# Design review of a minibinder against a RelE/ParE family toxin

Target, a type II toxin-antitoxin system RelE/ParE family toxin from Pseudomonadota: MRRLVIEPPARADIKAIRAYSRRAFGSGAQQKYGALMRRAFVLLCADPERAGAQRREDLPRAPYVFHLRHARTRGAAPKTARHFIIFTFDEAALTVLRVLHDSMDVPQRLGDD

Starting minibinder, 83 residues: MKKTPKQILFEALVDLEIIDFDDKDSTKQLEKELEKILKKIEKAPVSDEFKDVFKEALKLVKDGGKDKKEAAKIKKKMLKLLQ

In silico complex, binder last:
Amino acid sequence: MRRLVIEPPARADIKAIRAYSRRAFGSGAQQKYGALMRRAFVLLCADPERAGAQRREDLPRAPYVFHLRHARTRGAAPKTARHFIIFTFDEAALTVLRVLHDSMDVPQRLGDD
Amino acid sequence: MKKTPKQILFEALVDLEIIDFDDKDSTKQLEKELEKILKKIEKAPVSDEFKDVFKEALKLVKDGGKDKKEAAKIKKKMLKLLQ
């Protein structure tokens, strides 16, 4: 298990996602989507090259991307997952760079760090 | 399937890394989860240090995460217990 490191831009992304989900769909939906993201972080810390994780060599720093749809479980998981986790890792840590909506221009948003 | 003590500890560490203490609903939910963990581990075959770090985490969360140095200290203790 790698330790989780969340960079400041990713922390801001997570906060914005939670605030939007609460405003648009209420606290129950916010909690379910938060649980989905938490699950994805745990899964990636255990295995950063798991199914659904793809290295993007075309992006700065050649990060991995993982769409939250790959962290859903049957049952209580939210029906719609709409975000990528953008990350790097080594033997000690998984570092989350951004959490971006799947409609966003990932190359532009990573360049704007 | 039952989670091991190390799995419980790691997931709590992830929760402390991702928590936004300004979000009161998330903070209250984490507080309730830590209380459930403490009840479950009270009679479990884990060290006093293992139990103590969860008591410290609960106090941090009840205080709204205001003490940033204590938060960092708790996370460091959890990492050491995971080794």

The site on the target combined a nonpolar patch (Met1, Leu4, Ile6, Ile14, Phe41, Val42, Cys45) with basic side chains, including Arg3, Arg11, Lys15, Arg18, Arg22 and Arg38. All structures and binding effects were computed, not measured. Each replacement was made in the incumbent, the best binder up to that step.

1. The first step put histidine in place of Glu11, which lay against target Arg38 from binder helix 1 and formed a salt bridge with it. This left the predicted hold on the target looser than the incumbent's. His11 touched target Val42 instead. A long acidic side chain probably suited the surroundings of the arginine better.

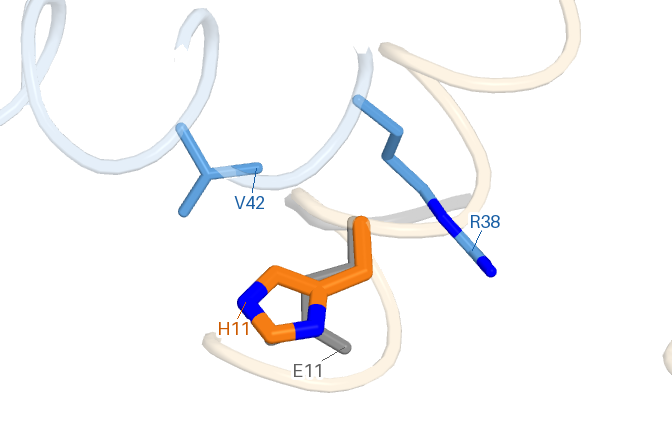
Histidine (orange) in place of Glu11 (gray), with target Arg38 and Val42 (blue). Dashes in these pictures mark polar contacts in a single prediction; the text goes by what most predictions agree on, which may be fewer bonds.

2. Tyrosine went in place of Phe10, a helix 1 residue resting on target Met1, Val42 and Cys45. The computed binding verdict was unfavorable. Tyr10 kept those contacts and hydrogen-bonded to the backbone of target Arg2, while binder Ile18 lost contact with target Arg38. Burying a hydroxyl may have cost more than the new bond returned.

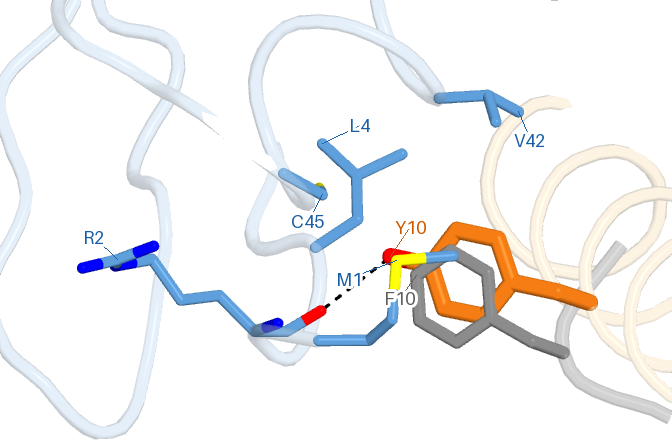
Tyrosine in place of Phe10, with target Met1, Arg2, Val42 and Cys45.

3. Tryptophan was tried in place of Asp23, a loop residue salt-bridged to target Arg22 and hydrogen-bonded to target Gln30. As a result, predicted affinity decreased sharply. The binder could no longer be placed reliably, plausibly because a bulky neutral ring could not reproduce the carboxylate's interactions.

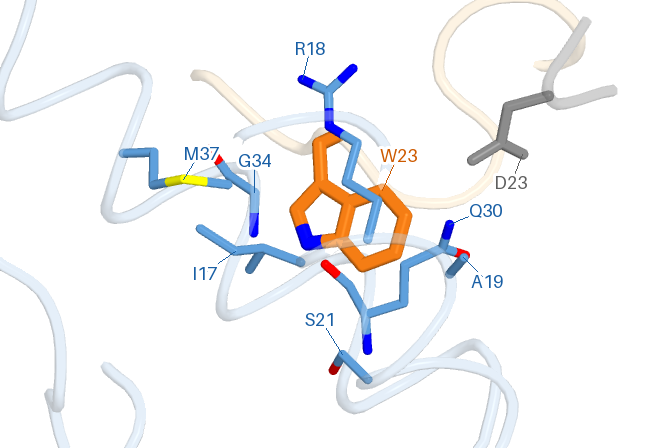
Tryptophan in place of Asp23, overlaid on the incumbent's pose, with target Arg18, Ser21 and Gln30.

4. Aspartate in place of Glu11 shortened the acid paired with target Arg38. Its effect was to reduce modelled binding. Asp11 only grazed target Arg38 and Val42, and binder Ile18 also lost contact with that arginine. Negative charge without glutamate's reach was apparently insufficient.

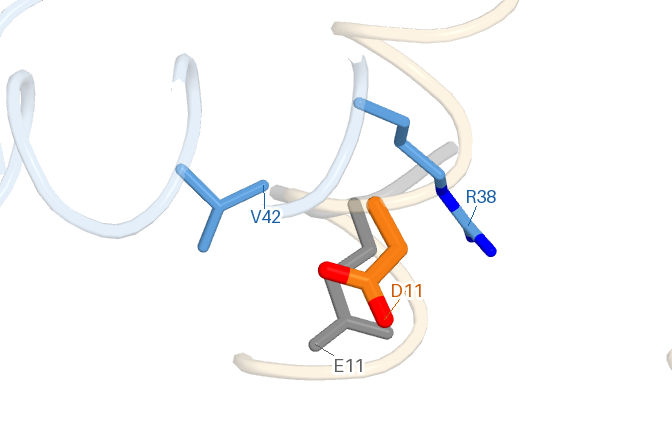
Aspartate in place of Glu11, with target Arg38 and Val42.

5. Proline went in place of Asp15, another helix 1 acid that touched and salt-bridged target Arg38. Predicted binding deteriorated severely, and no dependable bound arrangement emerged. Proline removes both the charge and a backbone hydrogen-bond donor, so lost pairing and a distorted helix were both possible causes.

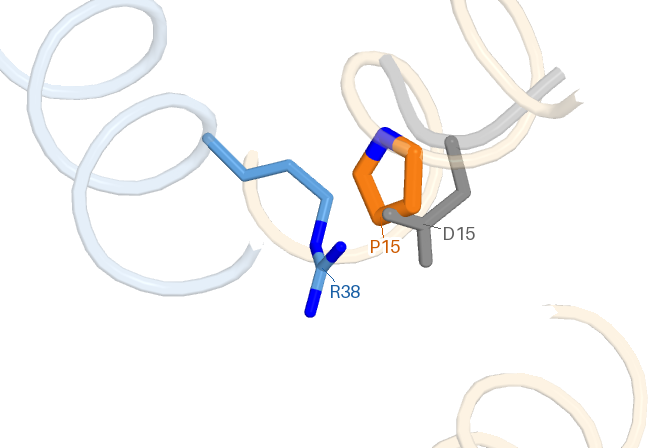
Proline in place of Asp15, with target Arg38.

6. This step put proline in place of Ile18, which sat in helix 1 against target Ile6, Arg38 and Phe41. It left the modelled hold far looser, with the binder's position uncertain. Proline probably could not fill isoleucine's nonpolar space and may also have strained the helix.

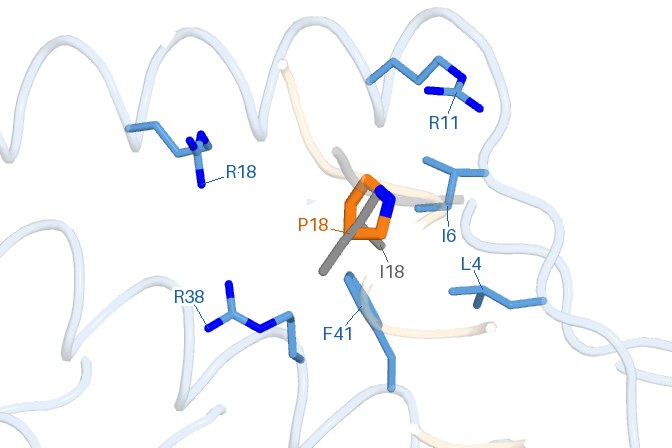
Proline in place of Ile18, with target Ile6, Arg38 and Phe41.

7. Tyrosine was tried in place of Glu17, a helix 1 residue joined to target Arg11 by a backbone hydrogen bond. The predicted verdict was strongly unfavorable. No trustworthy complex was available to inspect, but an acid presumably suited the nearby arginine better than a neutral ring did.

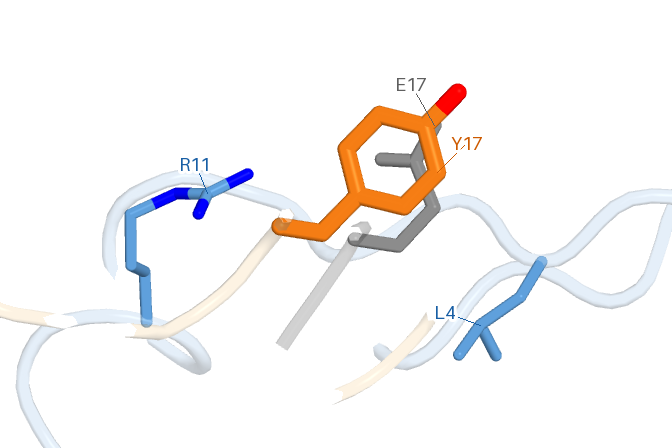
Tyrosine in place of Glu17, with target Leu4 and Arg11.

8. Isoleucine in place of Phe10 removed the ring lying on target Met1, Val42 and Cys45. Computed affinity roughly held, and the incumbent stayed. Ile10 kept target Met1 and Val42 but not Cys45, while binder Val14 reached target Phe41. The position seemed not to require an aromatic ring.

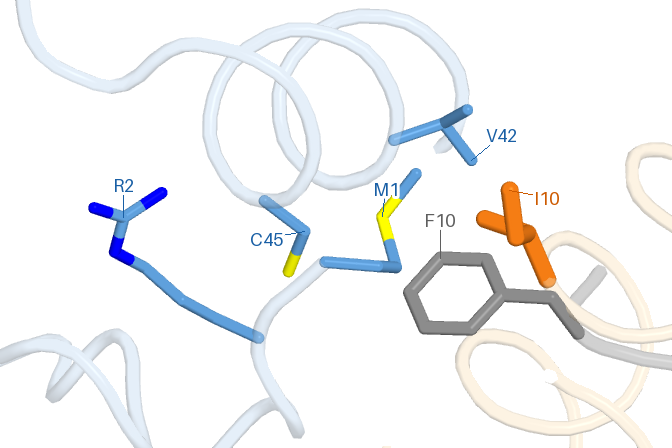
Isoleucine in place of Phe10, with target Met1, Val42 and Cys45.

9. Leucine went in place of Val14, which nestled against target Leu4 and Val42 from helix 1. What this did was greatly reduce predicted binding. The model found no convincing way to seat the binder, suggesting little room for a longer, differently branched side chain.

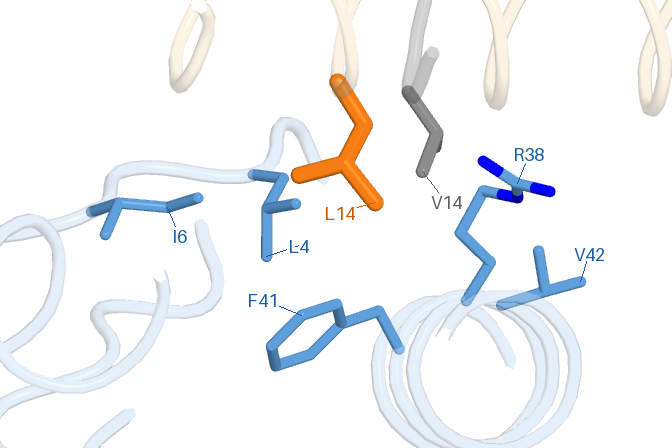
Leucine in place of Val14, with target Leu4, Ile6, Arg38, Phe41 and Val42.

10. Glutamate in place of Asp25 lengthened a helix 2 acid salt-bridged to target Arg22. Modelled binding held about steady, and the replacement was not kept. Glu25 traded the bridge for a hydrogen bond to target Ser27, and binder Ser26 gained one to target Gln30. These changes may have offset each other.

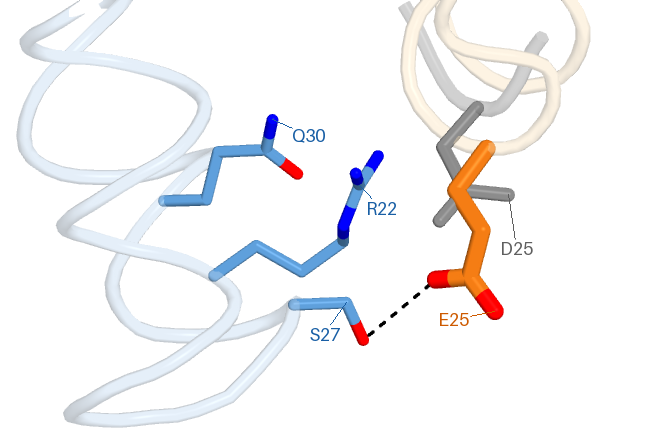
Glutamate in place of Asp25, with target Arg22, Ser27 and Gln30.

11. Glutamine was tried in place of Ile19, a loop residue that only brushed target Arg18. This left the predicted hold tighter, and the variant became the incumbent. Gln19 made equally little contact. Elsewhere, binder Val14 gained target Arg38 and Phe41, while binder Glu11 lost its salt bridge to Arg38. The glutamine's own contacts did not explain the gain, though helix 1 may have settled differently.

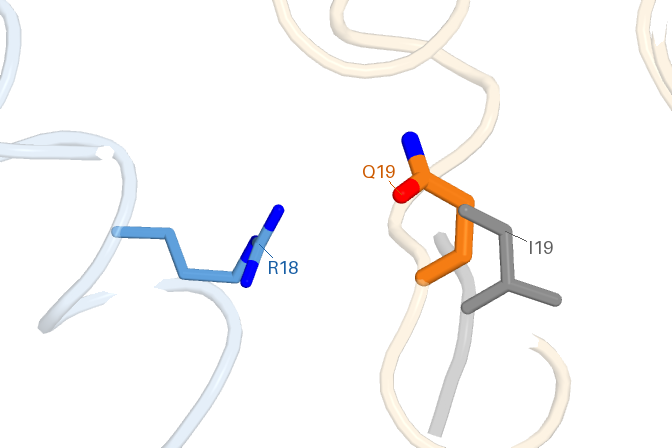
Glutamine in place of Ile19, with target Arg18.

12. Tyrosine went in place of Glu11, by now only in glancing contact with target Arg38 and Val42. The computed verdict was unfavorable, although Tyr11 packed against both. Glutamate may have offered an electrostatic attraction even without a direct salt bridge.

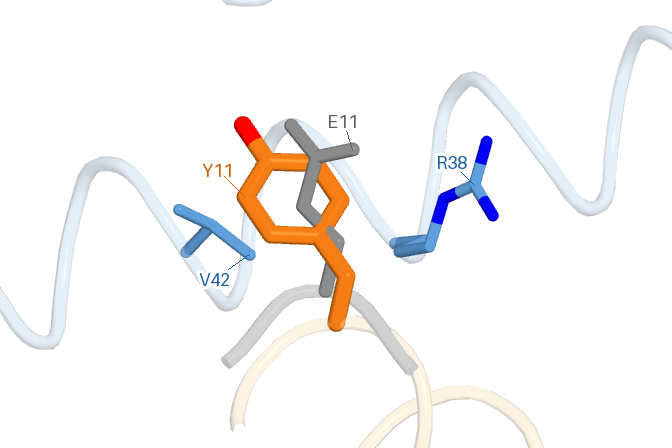
Tyrosine in place of Glu11, with target Arg38 and Val42.

13. Tyrosine in place of Glu17 was tried on the new incumbent, where the glutamate had both a backbone hydrogen bond and a salt bridge to target Arg11. Predicted affinity decreased steeply. Tyr17 lay against target Leu4, Ile6 and Arg11 but made neither polar link, and binder Ile18 lost target Arg38. Added packing apparently could not replace the charge pairing.

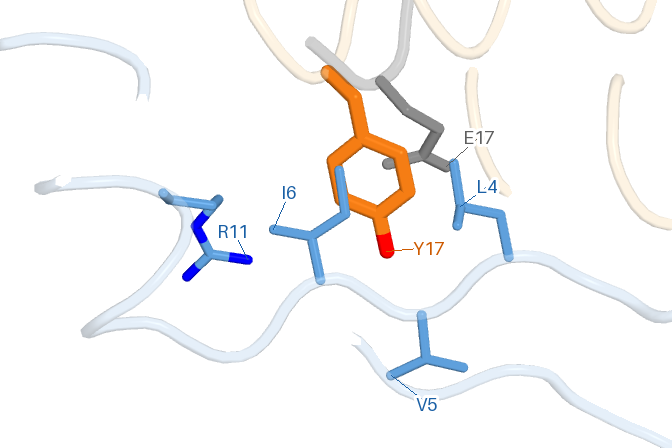
Tyrosine in place of Glu17, with target Leu4, Val5, Ile6 and Arg11.

14. This step put methionine in place of Glu11, which skimmed target Arg38 and Val42. The effect was to reduce expected binding. Met11 rested on target Arg38, offering length without charge. Taken with histidine, aspartate and tyrosine, this suggested that the position needed both.

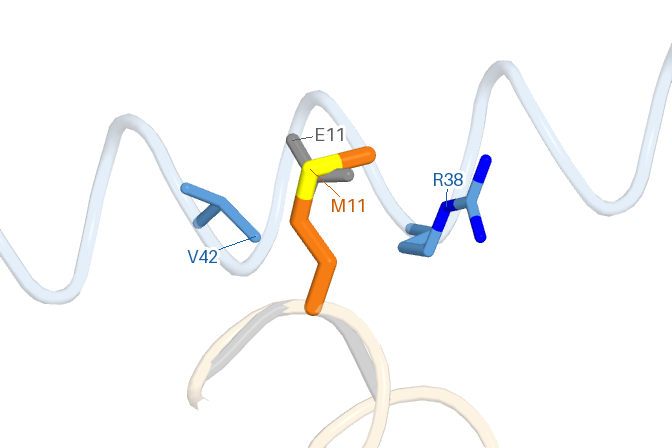
Methionine in place of Glu11, with target Arg38 and Val42.

15. Aspartate went in place of Leu79, which leaned on target Arg3 from helix 4. Predicted binding improved, and the replacement was carried forward with Gln19. Asp79 still touched target Arg3, and binder Asp23 added packing against target Arg22. No salt bridge appeared at position 79, but an acid plausibly complemented the arginine better than leucine had.

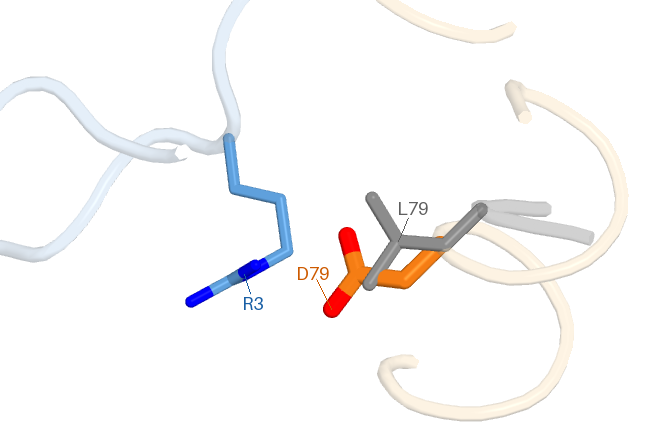
Aspartate in place of Leu79, with target Arg3.

16. Asparagine in place of Gln29 shortened a helix 2 amide that scarcely reached target Gln31. It left the modelled hold about as it was, so the incumbent stood. Asn29 packed against target Gln31, binder Ile18 gained a backbone hydrogen bond to target Arg18, and binder Asp25 bridged to target Arg22. Why these additions brought no benefit was unclear.

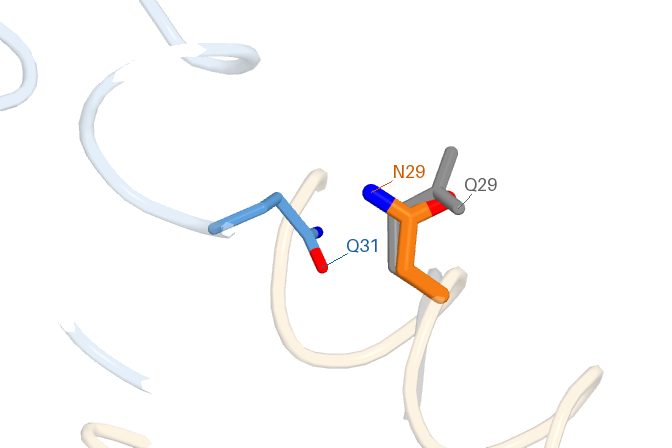
Asparagine in place of Gln29, with target Gln31.

17. Lysine was tried in place of Ile18, which now rested on target Ile14 and Phe41. The predicted verdict was heavily unfavorable, and the binding geometry was left unresolved. A charge is costly to bury, and, like proline, lysine probably failed to reproduce isoleucine's nonpolar fit.

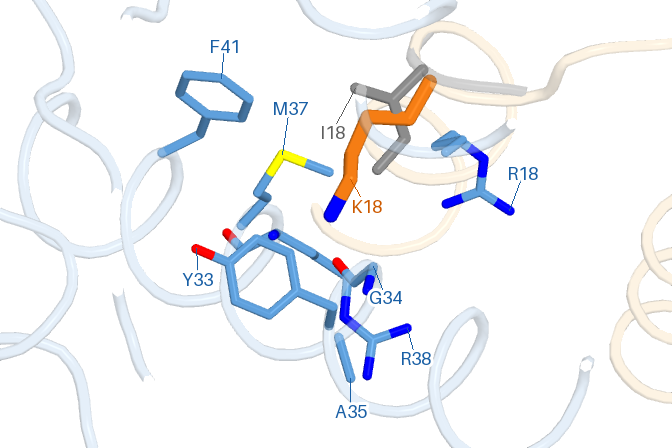
Lysine in place of Ile18, overlaid on the incumbent's pose, with target Arg18, Met37, Arg38 and Phe41.

18. Tyrosine went in place of Asp23, the loop acid that touched and salt-bridged target Arg22 and hydrogen-bonded to target Gln30. Computed affinity fell a long way, and the binder had no reliable placement. As with tryptophan, lost charge, added bulk or both could have been responsible.

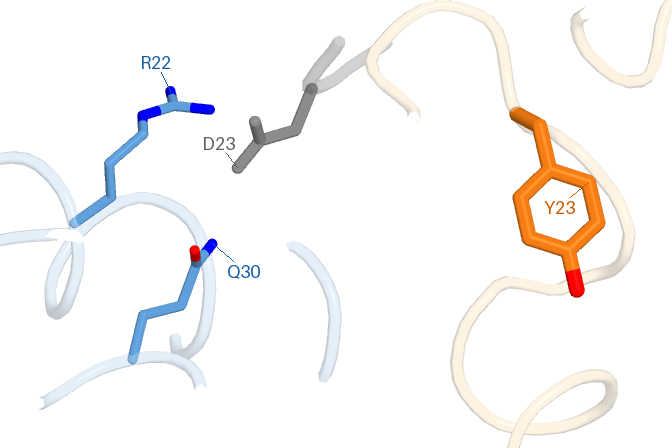
Tyrosine in place of Asp23, overlaid on the incumbent's pose, with target Arg22 and Gln30.

19. Methionine was tried in place of Phe10, still seated on target Met1, Val42 and Cys45. What it did was boost predicted binding, making this variant the incumbent. Met10 kept the same partners, while binder Asp25 gained packing and a salt bridge with target Arg22. A flexible nonpolar chain may have followed the patch more closely than a rigid ring or branched isoleucine.

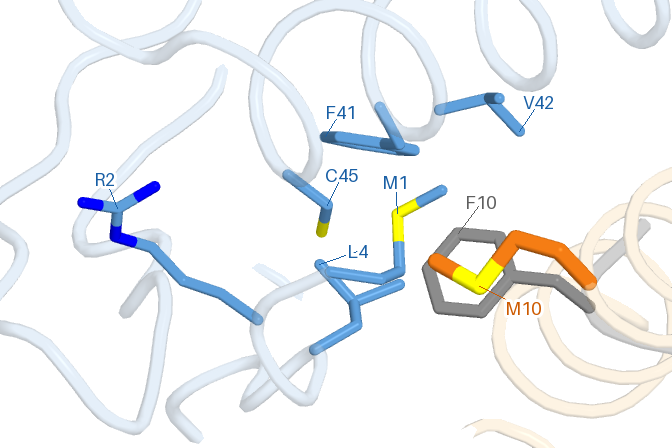
Methionine in place of Phe10, with target Met1, Val42 and Cys45.

The best design carried methionine in place of Phe10, glutamine in place of Ile19 and aspartate in place of Leu79. It was predicted to bind far better than the starting design, and its interface was modelled with confidence.

Final sequence: MKKTPKQILMEALVDLEIQDFDDKDSTKQLEKELEKILKKIEKAPVSDEFKDVFKEALKLVKDGGKDKKEAAKIKKKMDKLLQ

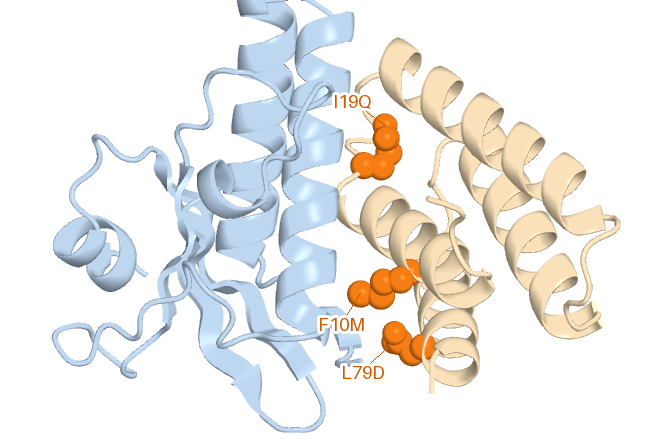
The final complex, with the target pale blue, the binder pale orange and the replaced side chains as orange spheres.

The predictions favored a binder whose helix 1 laid closely fitted nonpolar side chains on the target: Met10 on target Met1, Val42 and Cys45, compact Val14 on target Leu4, Arg38 and Phe41, and Ile18 on target Ile14 and Phe41. Around that core they favored acids facing the target's arginines, with binder Glu11 and Asp15 at Arg38, Glu17 at Arg11, Asp23 at Arg22 and Asp79 at Arg3. Glutamine was preferred to isoleucine at binder position 19, and positions 25 and 29 tolerated conservative replacements. Binder Asp22 paired with target Lys15, and binder Lys75 hydrogen-bonded to the backbone of target Leu4, but neither position was varied.

The predictions weighed most heavily against aromatic rings at binder positions 17 and 23, proline at 15 or 18, lysine at 18 and leucine at 14. They also disfavored tyrosine at 10 and every alternative tried for Glu11. Where extra packing came at the price of an acid, predicted binding was weaker.